Client: The target is the PRD domain-containing protein from Lactobacillus gigeriorum, and the binder is a nanobody.
Target sequence: MVLLLSKNAKDLLEKIHDSSLYLKVISFVQGLIDKNQLEPTEIQEKVLVNHLIEMVGRAKNGTALEEVDPVIFSNVSNSSLELADKVVKYIEKNIGKLSESEKYVLSIHFENMIIN
Starting nanobody: QVQLQESGGGLVQAGGSLRLSCAASGRADYTLIVGWFRQAPGKEREFVAAIFPLSGRLKYVDSVKGRFTISRDNSKNTVYLEMNSLKPEDTAVYYCGAIVYTTDSGGKGSYHRYWGQGTQVTVSS

Structure prediction before any mutation:
């Protein structure tokens, strides 16, 4: 069962005039989650989908996420950073440029999906 | 806004123990990372220990494994660092740091990074 589109994410997408690019990014990320056998909880999916919606919005509008302090991300695994980089590159190819901070913030979502 | 306030630092002899507290106030819907970082004189701030609260995963830098324990009391909105078997090289200002997720009135989420003001830990030989 695909859980990336929660009721809260559906509400956010209903407010967006043209949601086609948002849905393409969400589907791309769902593919990464499936291929990498990640098992997000419902809360993790809700937070991720909200983040992806905002991320696509920034790419469309040419706005930038604030620069991050890299030390707070120093314990994020290389695998989480690589997944985040794939999403950033997908968005940059299809929508618009994103700041370097986007990779680091998104990687937290993948890092939280790692089973202990 | 979230505010982080550290306490519990001080001067201790090598081999001793301290417990640091990081009290959080303000509104956040979810905490994505919360943890402890330290900065010794003339050095850059470095990671010590963190919690990823959505999974419960704990992480430590190798030099403190087995000596330090991070924990969280959700009822008090407080994160702790229990420091045992302290060494002079643990001397530093200890900072609480967090990445939080909040929603505005329209339901749009955003990420915010917060640092506390720090608490001094001094371990004498």
């Amino acid at each position: 069962m695909v859980l990336l589109l929660s009721k809260n994410a559906k509400d956010l997408l209903e407010k967006i005039h043209d949601s086609s690019l948002y849905l393409k990014v969400i589907s791309f990320v769902q593919g990464l989650i499936d291929k990498n056998q990640l098992e997000p909880t419902e809360i993790q999916e809700k937070v991720l989908v909200n983040h992806l919606i905002e991320m696509v919005g920034r790419a469309k509008n040419g706005t930038a996420l604030e620069e991050v302090d890299p030390v707070i991300f120093s314990n994020v695994s290389n695998s989480s950073l690589e997944l985040a980089d794939k999403v950033v590159k997908y968005i940059e190819k299809n929508i618009g440029k994103l700041s370097e901070s986007e990779k680091y913030v998104l990687s937290i979502h993948f890092e939280n999906m790692i089973i202990n | 806004q979230v505010q982080l306030q550290e306490s519990g630092g001080g001067l201790v002899q090598a081999g001793g123990s301290l417990r640091l507290s990081c009290a959080a106030s303000g509104r956040a819907d979810y905490t994505l990372i919360v943890g402890w970082f330290r900065q010794a004189p003339g050095k850059e701030r470095e990671f010590v220990a963190a919690i990823f609260p959505l999974s419960g995963r704990l992480k430590y830098v190798d030099s403190v494994k087995g000596r330090f324990t991070i924990s969280r009391d959700n009822s008090k909105n407080t994160v702790y660092l229990e420091m045992n078997s302290l060494k002079p090289e643990d001397t530093a200002v200890y900072y609480c740091g967090a990445i939080v997720y909040t929603t505005d009135s329209g339901g749009k989420g955003s990420y915010h990074r917060y640092w506390g003001q720090g608490t001094q830990v001094t371990v004498s030989s």
How does this design sit on the target?

Consultant: It lies across several of the target's helices and the loops beside them. Numbers simply run along each chain as shown. In CDR1, the binder's Tyr30 rests on the target's Ile43 and Val47, while Leu32 and Ile33 touch Ile108. In CDR2, Phe52 meets Glu111 and Asn112, and Arg57 and Lys59 form salt bridges with Glu111. In CDR3, Ile99 sits among Ile72, Phe73 and Ile108, Tyr101 meets Val47 and Asn50, and Tyr111 reaches His51, Val105 and His109. These structures, and every outcome we discuss, are computed predictions, not measurements.

Client: Take R57I first. Would it make the binder hold the target more firmly?

Consultant: Yes, more firmly, according to the prediction. Arg57 in CDR2 pairs its charge with the target's Glu111 and also touches Ile114 and Asn116. Ile57 keeps only the contact with Ile114. That loss does not explain a gain, though the binder's neighbouring Ser55 picks up hydrogen bonds with Glu111 and Asn112, which may compensate. The design with Ile57 becomes the reference.

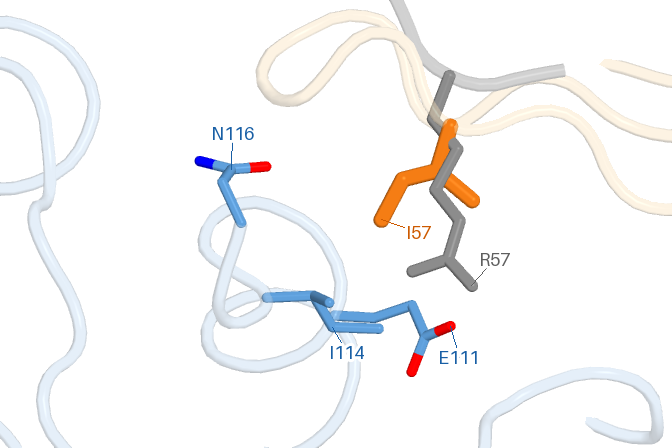
R57I in close-up, with the old side chain in gray, the new one in orange and the target's Glu111, Ile114 and Asn116 in blue. Throughout, dashed lines are the polar contacts of just the one model drawn; the description keeps to bonds found in a majority of the models.

Client: Next come Y30F in CDR1 and G107R in CDR3, together. Beneficial, detrimental or neutral?

Consultant: Detrimental, and by a large predicted margin. Phe30 still rests on the target's Ile43 and Val47, as Tyr30 does, but lacks the hydroxyl. Gly107 lies lightly against Leu12 and Asn50, whereas Arg107 finds no lasting partner. Ser55 also loses its hydrogen bonds to Glu111 and Asn112. A long charged side chain may suit that spot poorly, but the round cannot separate the two substitutions. The reference stays.

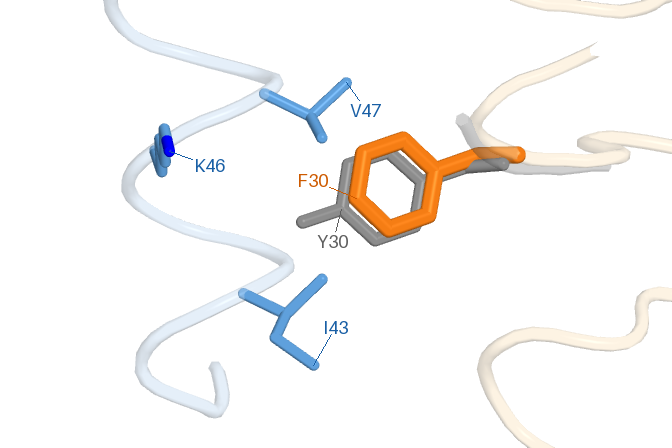
Y30F beside the target's Ile43, Lys46 and Val47.

Client: Now A28P in CDR1, with K108R and R113S in CDR3. Is this variant worse than the reference?

Consultant: No, it is predicted to be about equivalent. Position 28 has no steady contact with the target before or after. Lys108 and Arg108 both lie against the target's Glu54, so the positive charge there is preserved. Arg113 rests on Asp69, while the smaller Ser113 touches neighbouring Val68. Such modest changes plausibly leave binding much as it was. The reference is unchanged.

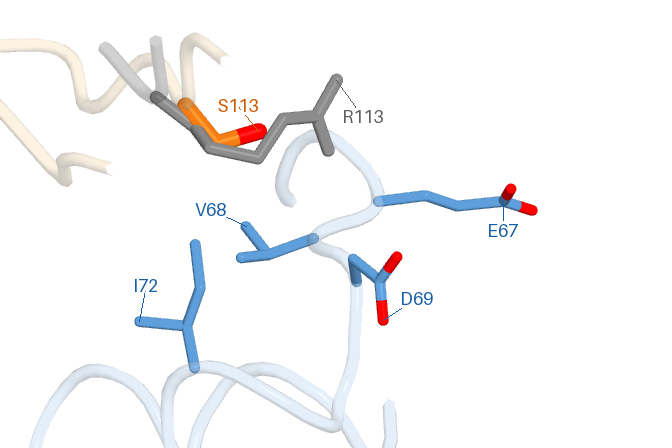
R113S near the target's Glu67, Val68, Asp69 and Ile72.

Client: F52R, in CDR2, stands alone. Would the binder hold on more firmly with it?

Consultant: No, far less firmly, the model predicts. In the reference, Phe52 spreads over the target's Asn75, Val76, Ile108, Glu111 and Asn112. Arg52 keeps only Glu111, now through a salt bridge. One charge pair probably does not repay the loss of a broad aromatic contact, and here nothing else in the sequence changes. Phe52 stays in the reference.

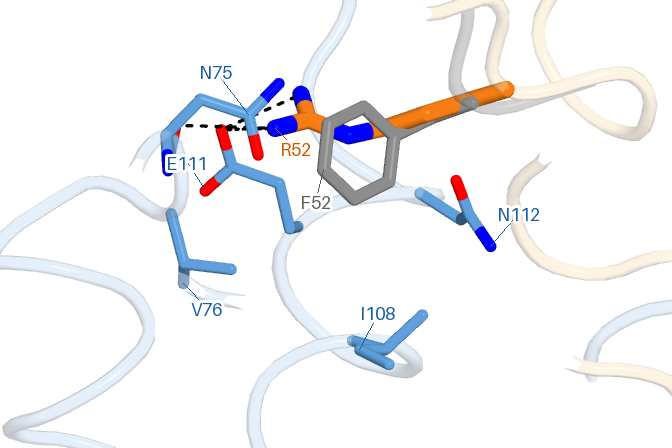
F52R with the target's Asn75, Val76, Ile108, Glu111 and Asn112.

Client: I33Y in CDR1 arrives with I57R, which puts arginine back in CDR2. Which label fits?

Consultant: Beneficial, by prediction. Ile33 touches only the target's Ile108. Tyr33 also meets Ile72 and Asn75, with hydrogen bonds to Asn75 and to the backbone of Ile72. Arg57 regains its salt bridge with Glu111 and its contact with Asn116. Tyrosine's mix of ring and hydroxyl seems well matched to this partly polar spot, though the gain belongs to the pair. Both substitutions enter the reference.

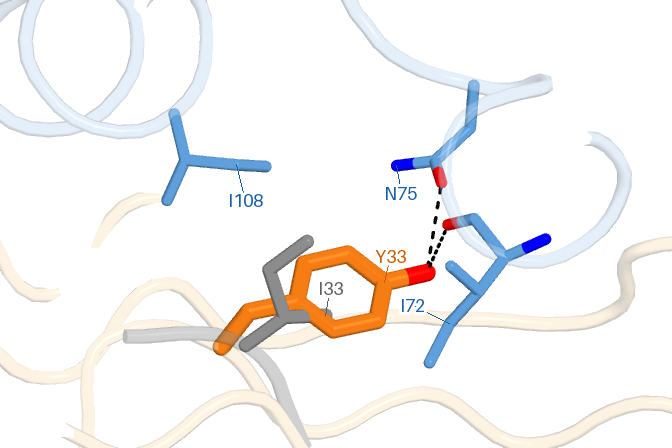
I33Y beside the target's Ile72, Asn75 and Ile108.

Client: Then I99F and Y101R, both in CDR3. Is the variant worse than the reference?

Consultant: Yes, it is predicted to be far worse. Ile99 touches the target's Ile72, Phe73 and Ile108, while Phe99 meets Val68, Val105 and Ile108 instead. Tyr101 gives up its contacts with Val47 and Asn50, including a hydrogen bond to Asn50, and Arg101 forms a salt bridge with Glu54. The new charge pair may not make up for the lost tyrosine, but this round cannot say which substitution does the harm. The reference holds.

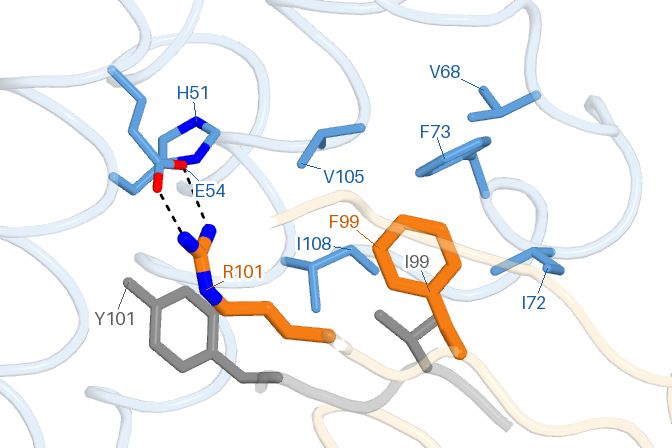
I99F and Y101R among the target's His51, Glu54, Val68, Ile72, Phe73, Val105 and Ile108.

Client: Consider Y30F and L32V in CDR1, plus P53A in CDR2. Does the grip become firmer?

Consultant: No, much less firm, on the computed ranking. Phe30 keeps the contacts with the target's Ile43 and Val47. Val32 keeps Leu32's touch on Ile108 and its backbone hydrogen bond to Asn112, and position 53 only grazes Asn112 either way. The contacts therefore do not explain so large a drop, and no single substitution can be blamed. The reference remains.

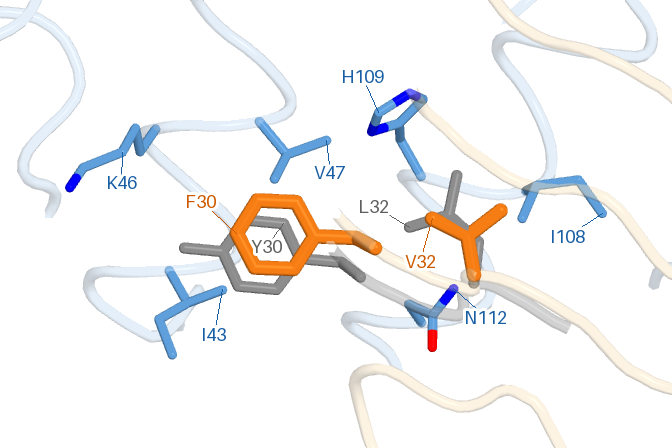
Y30F and L32V with the target's Ile43, Lys46, Val47, Ile108, His109 and Asn112.

Client: What about Y101R by itself: beneficial, detrimental or neutral?

Consultant: Detrimental, the prediction says. Tyr101 again trades its contacts with the target's Val47 and Asn50 for a salt bridge between Arg101 and Glu54. Tyrosine, part nonpolar and part polar, probably suits that pair of neighbours better than a full charge does. So Y101R is costly without I99F, whose own effect stays open. Tyr101 remains in the reference.

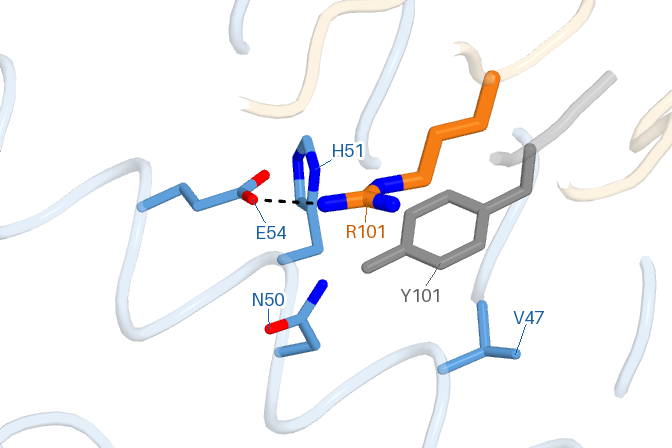
Y101R beside the target's Val47, Asn50, His51 and Glu54.

Client: Here I99F returns, joined by L54G in CDR2 and R113T in CDR3. Worse than the reference?

Consultant: No, it is predicted to be better. Phe99 now reaches the target's Val68, Ile72, Phe73, Val105 and Ile108, a wider nonpolar patch than Ile99 covers. Gly54 loses Leu54's side-chain contacts with Gln44 and Asn112 but keeps the backbone hydrogen bond to Asn112. Thr113 still touches Ile72, as Arg113 does. A larger aromatic ring plausibly suits the patch, yet the three substitutions share the credit. All three join the reference.

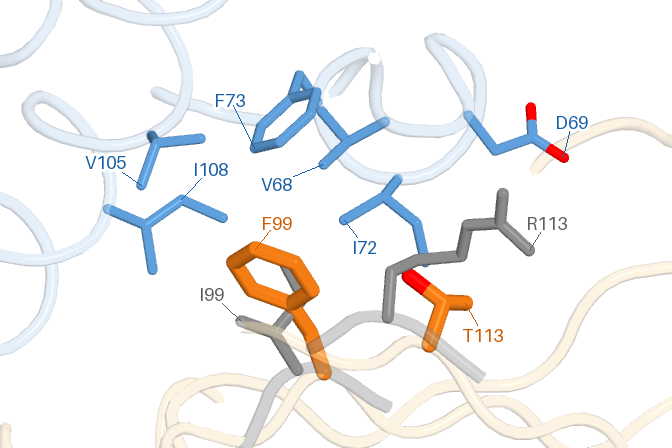
I99F and R113T near the target's Val68, Asp69, Ile72, Phe73, Val105 and Ile108.

Client: G54P and R57S both fall in CDR2. Do they tighten the hold?

Consultant: No, the binder is predicted to hold less firmly. Gly54's backbone hydrogen bond to the target's Asn112 disappears, and Pro54 makes only slight contact there. Arg57 hydrogen-bonds to the backbone of Glu111 and Met113, while Ser57 does so to Ile115 alone. Serine's shorter, uncharged side chain may hold less, but the two effects are not separated. The reference stands.

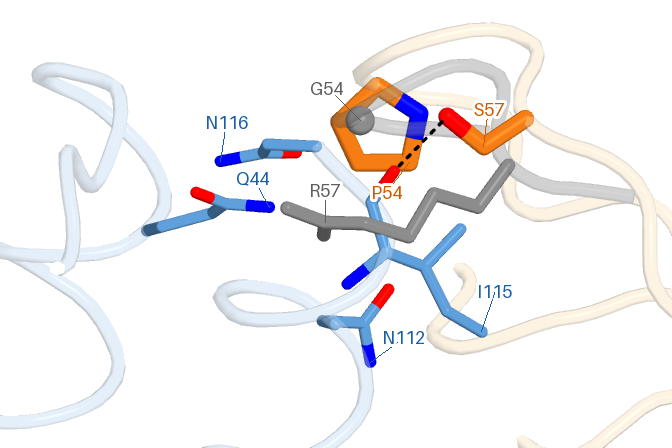
G54P and R57S, with the old binder laid onto the new pose, near the target's Gln44, Asn112, Ile115 and Asn116.

Client: Choose a label for F52M in CDR2 with Y111F in CDR3.

Consultant: Detrimental, as predicted. Met52 keeps the target's Glu111 and Asn112 but leaves Asn75, Val76 and Ile108. Phe111 still touches His51 and His109 but has no hydroxyl, so Tyr111's hydrogen bonds to both are gone. Either loss could contribute, and the round does not divide them. The reference is kept.

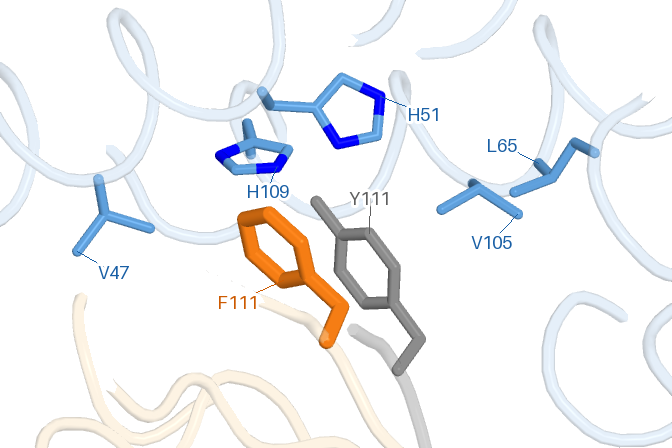
Y111F beside the target's Val47, His51, Leu65, Val105 and His109.

Client: F52K in CDR2 comes with G109H in CDR3. Is that worse than the reference?

Consultant: Yes, worse, by prediction. Lys52 forms a salt bridge with the target's Glu111 but abandons Asn75, Val76, Ile108 and Asn112. The binder's His109 keeps Gly109's backbone hydrogen bond to Glu54 and adds a side-chain one, along with contact to Asn50. Those additions evidently do not rescue the pair, and charge again looks a poor stand-in for the ring at 52. Nothing is carried forward.

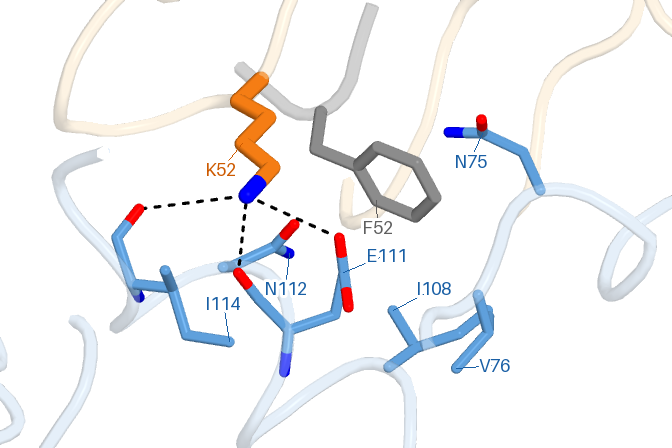
F52K with the target's Asn75, Val76, Ile108, Glu111, Asn112 and Ile114.

Client: Would A50F in CDR2 and Y101N in CDR3 give a firmer grip?

Consultant: No, a far weaker one is predicted. Ala50 only skims the target's Asn75, and Phe50 presses against it. Meanwhile Tyr33 and Phe52 lose their own contacts with Asn75, perhaps because the bulky newcomer crowds them. Asn101 scarcely meets Val47, where Tyr101 makes a fuller contact. The damage cannot be split between the two. The reference is unchanged.

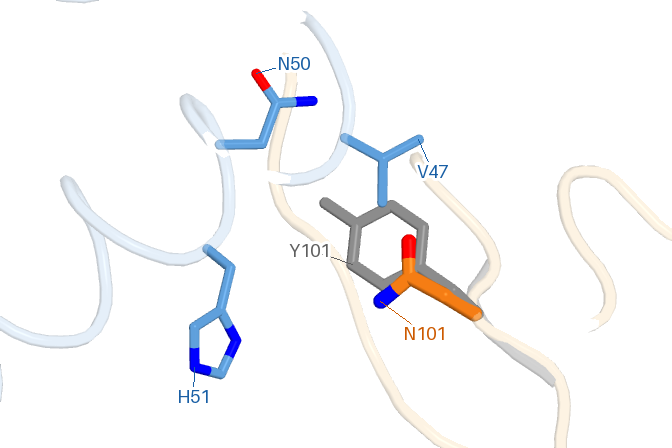
Y101N near the target's Val47, Asn50 and His51.

Client: And F52W with S55F in CDR2, plus Y101M in CDR3: which label?

Consultant: Detrimental, the model predicts. Trp52 keeps all of Phe52's neighbours and adds a hydrogen bond to the target's Asn75, and Met101 still touches Val47. Phe55, however, loses Ser55's hydrogen bonds with Glu111 and Asn112 and rests on Ile115 instead. Swapping a small polar residue for a large nonpolar one is a plausible cause, but not an isolated one. The reference stays.

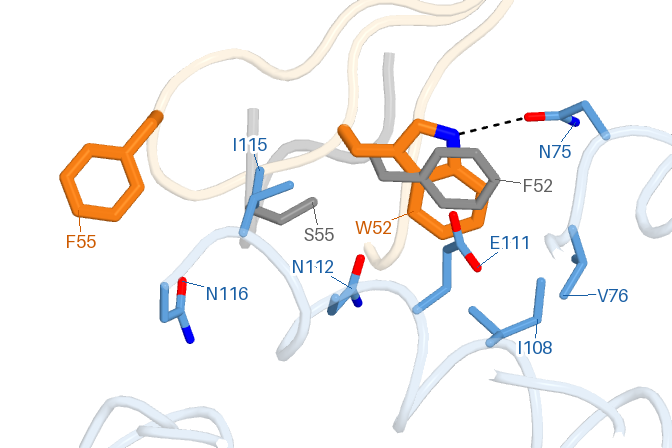
F52W and S55F among the target's Asn75, Val76, Ile108, Glu111, Asn112, Ile115 and Asn116.

Client: L32R in CDR1 joins F99L and Y111F in CDR3. Is this variant worse than the reference?

Consultant: Yes, it is predicted to be worse. Arg32 swaps Leu32's contact with the target's Ile108 for a hydrogen bond to Asn112. Leu99 keeps Phe73 and Ile108 but loses Val68, Ile72 and Val105. Phe111 lacks the hydrogen bonds to His51 and His109. The smaller side chain at 99 probably covers less of the nonpolar patch, but the whole binder also shifts, so blame is hard to assign. The reference is retained.

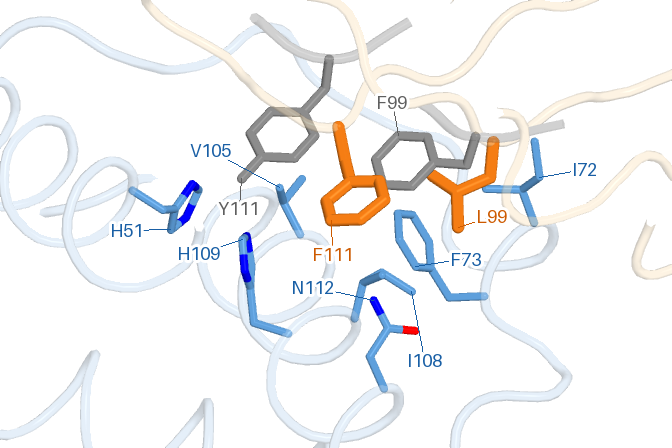
F99L and Y111F with the target's His51, Ile72, Phe73, Val105, Ile108, His109 and Asn112.

Client: Which design is the overall best, then?

Consultant: The one formed when L54G, I99F and R113T join I33Y. Position 57 is arginine again, as at the start. It is predicted to bind far better than the starting design.
Best design: QVQLQESGGGLVQAGGSLRLSCAASGRADYTLYVGWFRQAPGKEREFVAAIFPGSGRLKYVDSVKGRFTISRDNSKNTVYLEMNSLKPEDTAVYYCGAFVYTTDSGGKGSYHTYWGQGTQVTVSS

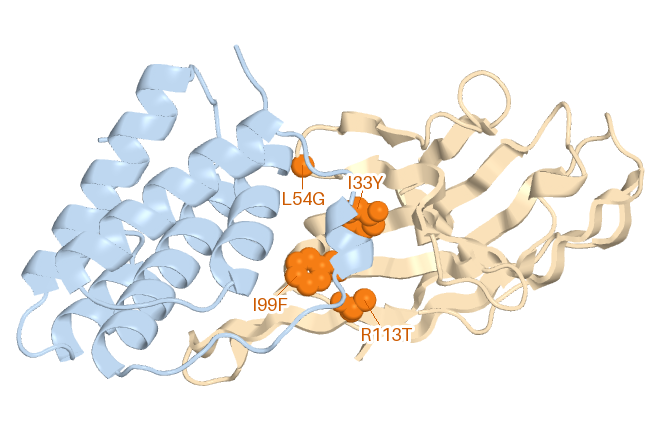
The whole final complex, with the target in pale blue, the binder in pale orange and the side chains that differ from the start as orange spheres.

Client: So what does this target want from a binder?

Consultant: The predictions favor a broad aromatic at 52, facing the target's Asn75, Val76, Ile108, Glu111 and Asn112. Arginine alone costs a great deal there, and lysine and methionine appear only in losing combinations. Tryptophan keeps the contacts but remains unresolved. At 101, tyrosine is favored beside Val47, and arginine alone is harmful.

Other lessons are less certain because substitutions came together. Tyr33 suits the mixed surface around Ile72 and Asn75, and Phe99 suits the nonpolar patch from Val68 to Ile108. Tyr111 offers hydrogen bonds to the target's His51 and His109 that phenylalanine cannot. Tyr30 is safest kept, although the contacts do not show why. Small residues look right at 54 and 55, where Gly54 and Ser55 hydrogen-bond with the Glu111–Asn112 stretch. Position 57 is ambiguous, since isoleucine and arginine both occur in improved designs, and position 113 seems tolerant.

Above all, the predictions advise against giving up the ring at 52 or 101 for a positive charge, even one that pairs with the target's Glu111 or Glu54. They also give reason for caution about bulk at 50 and 55.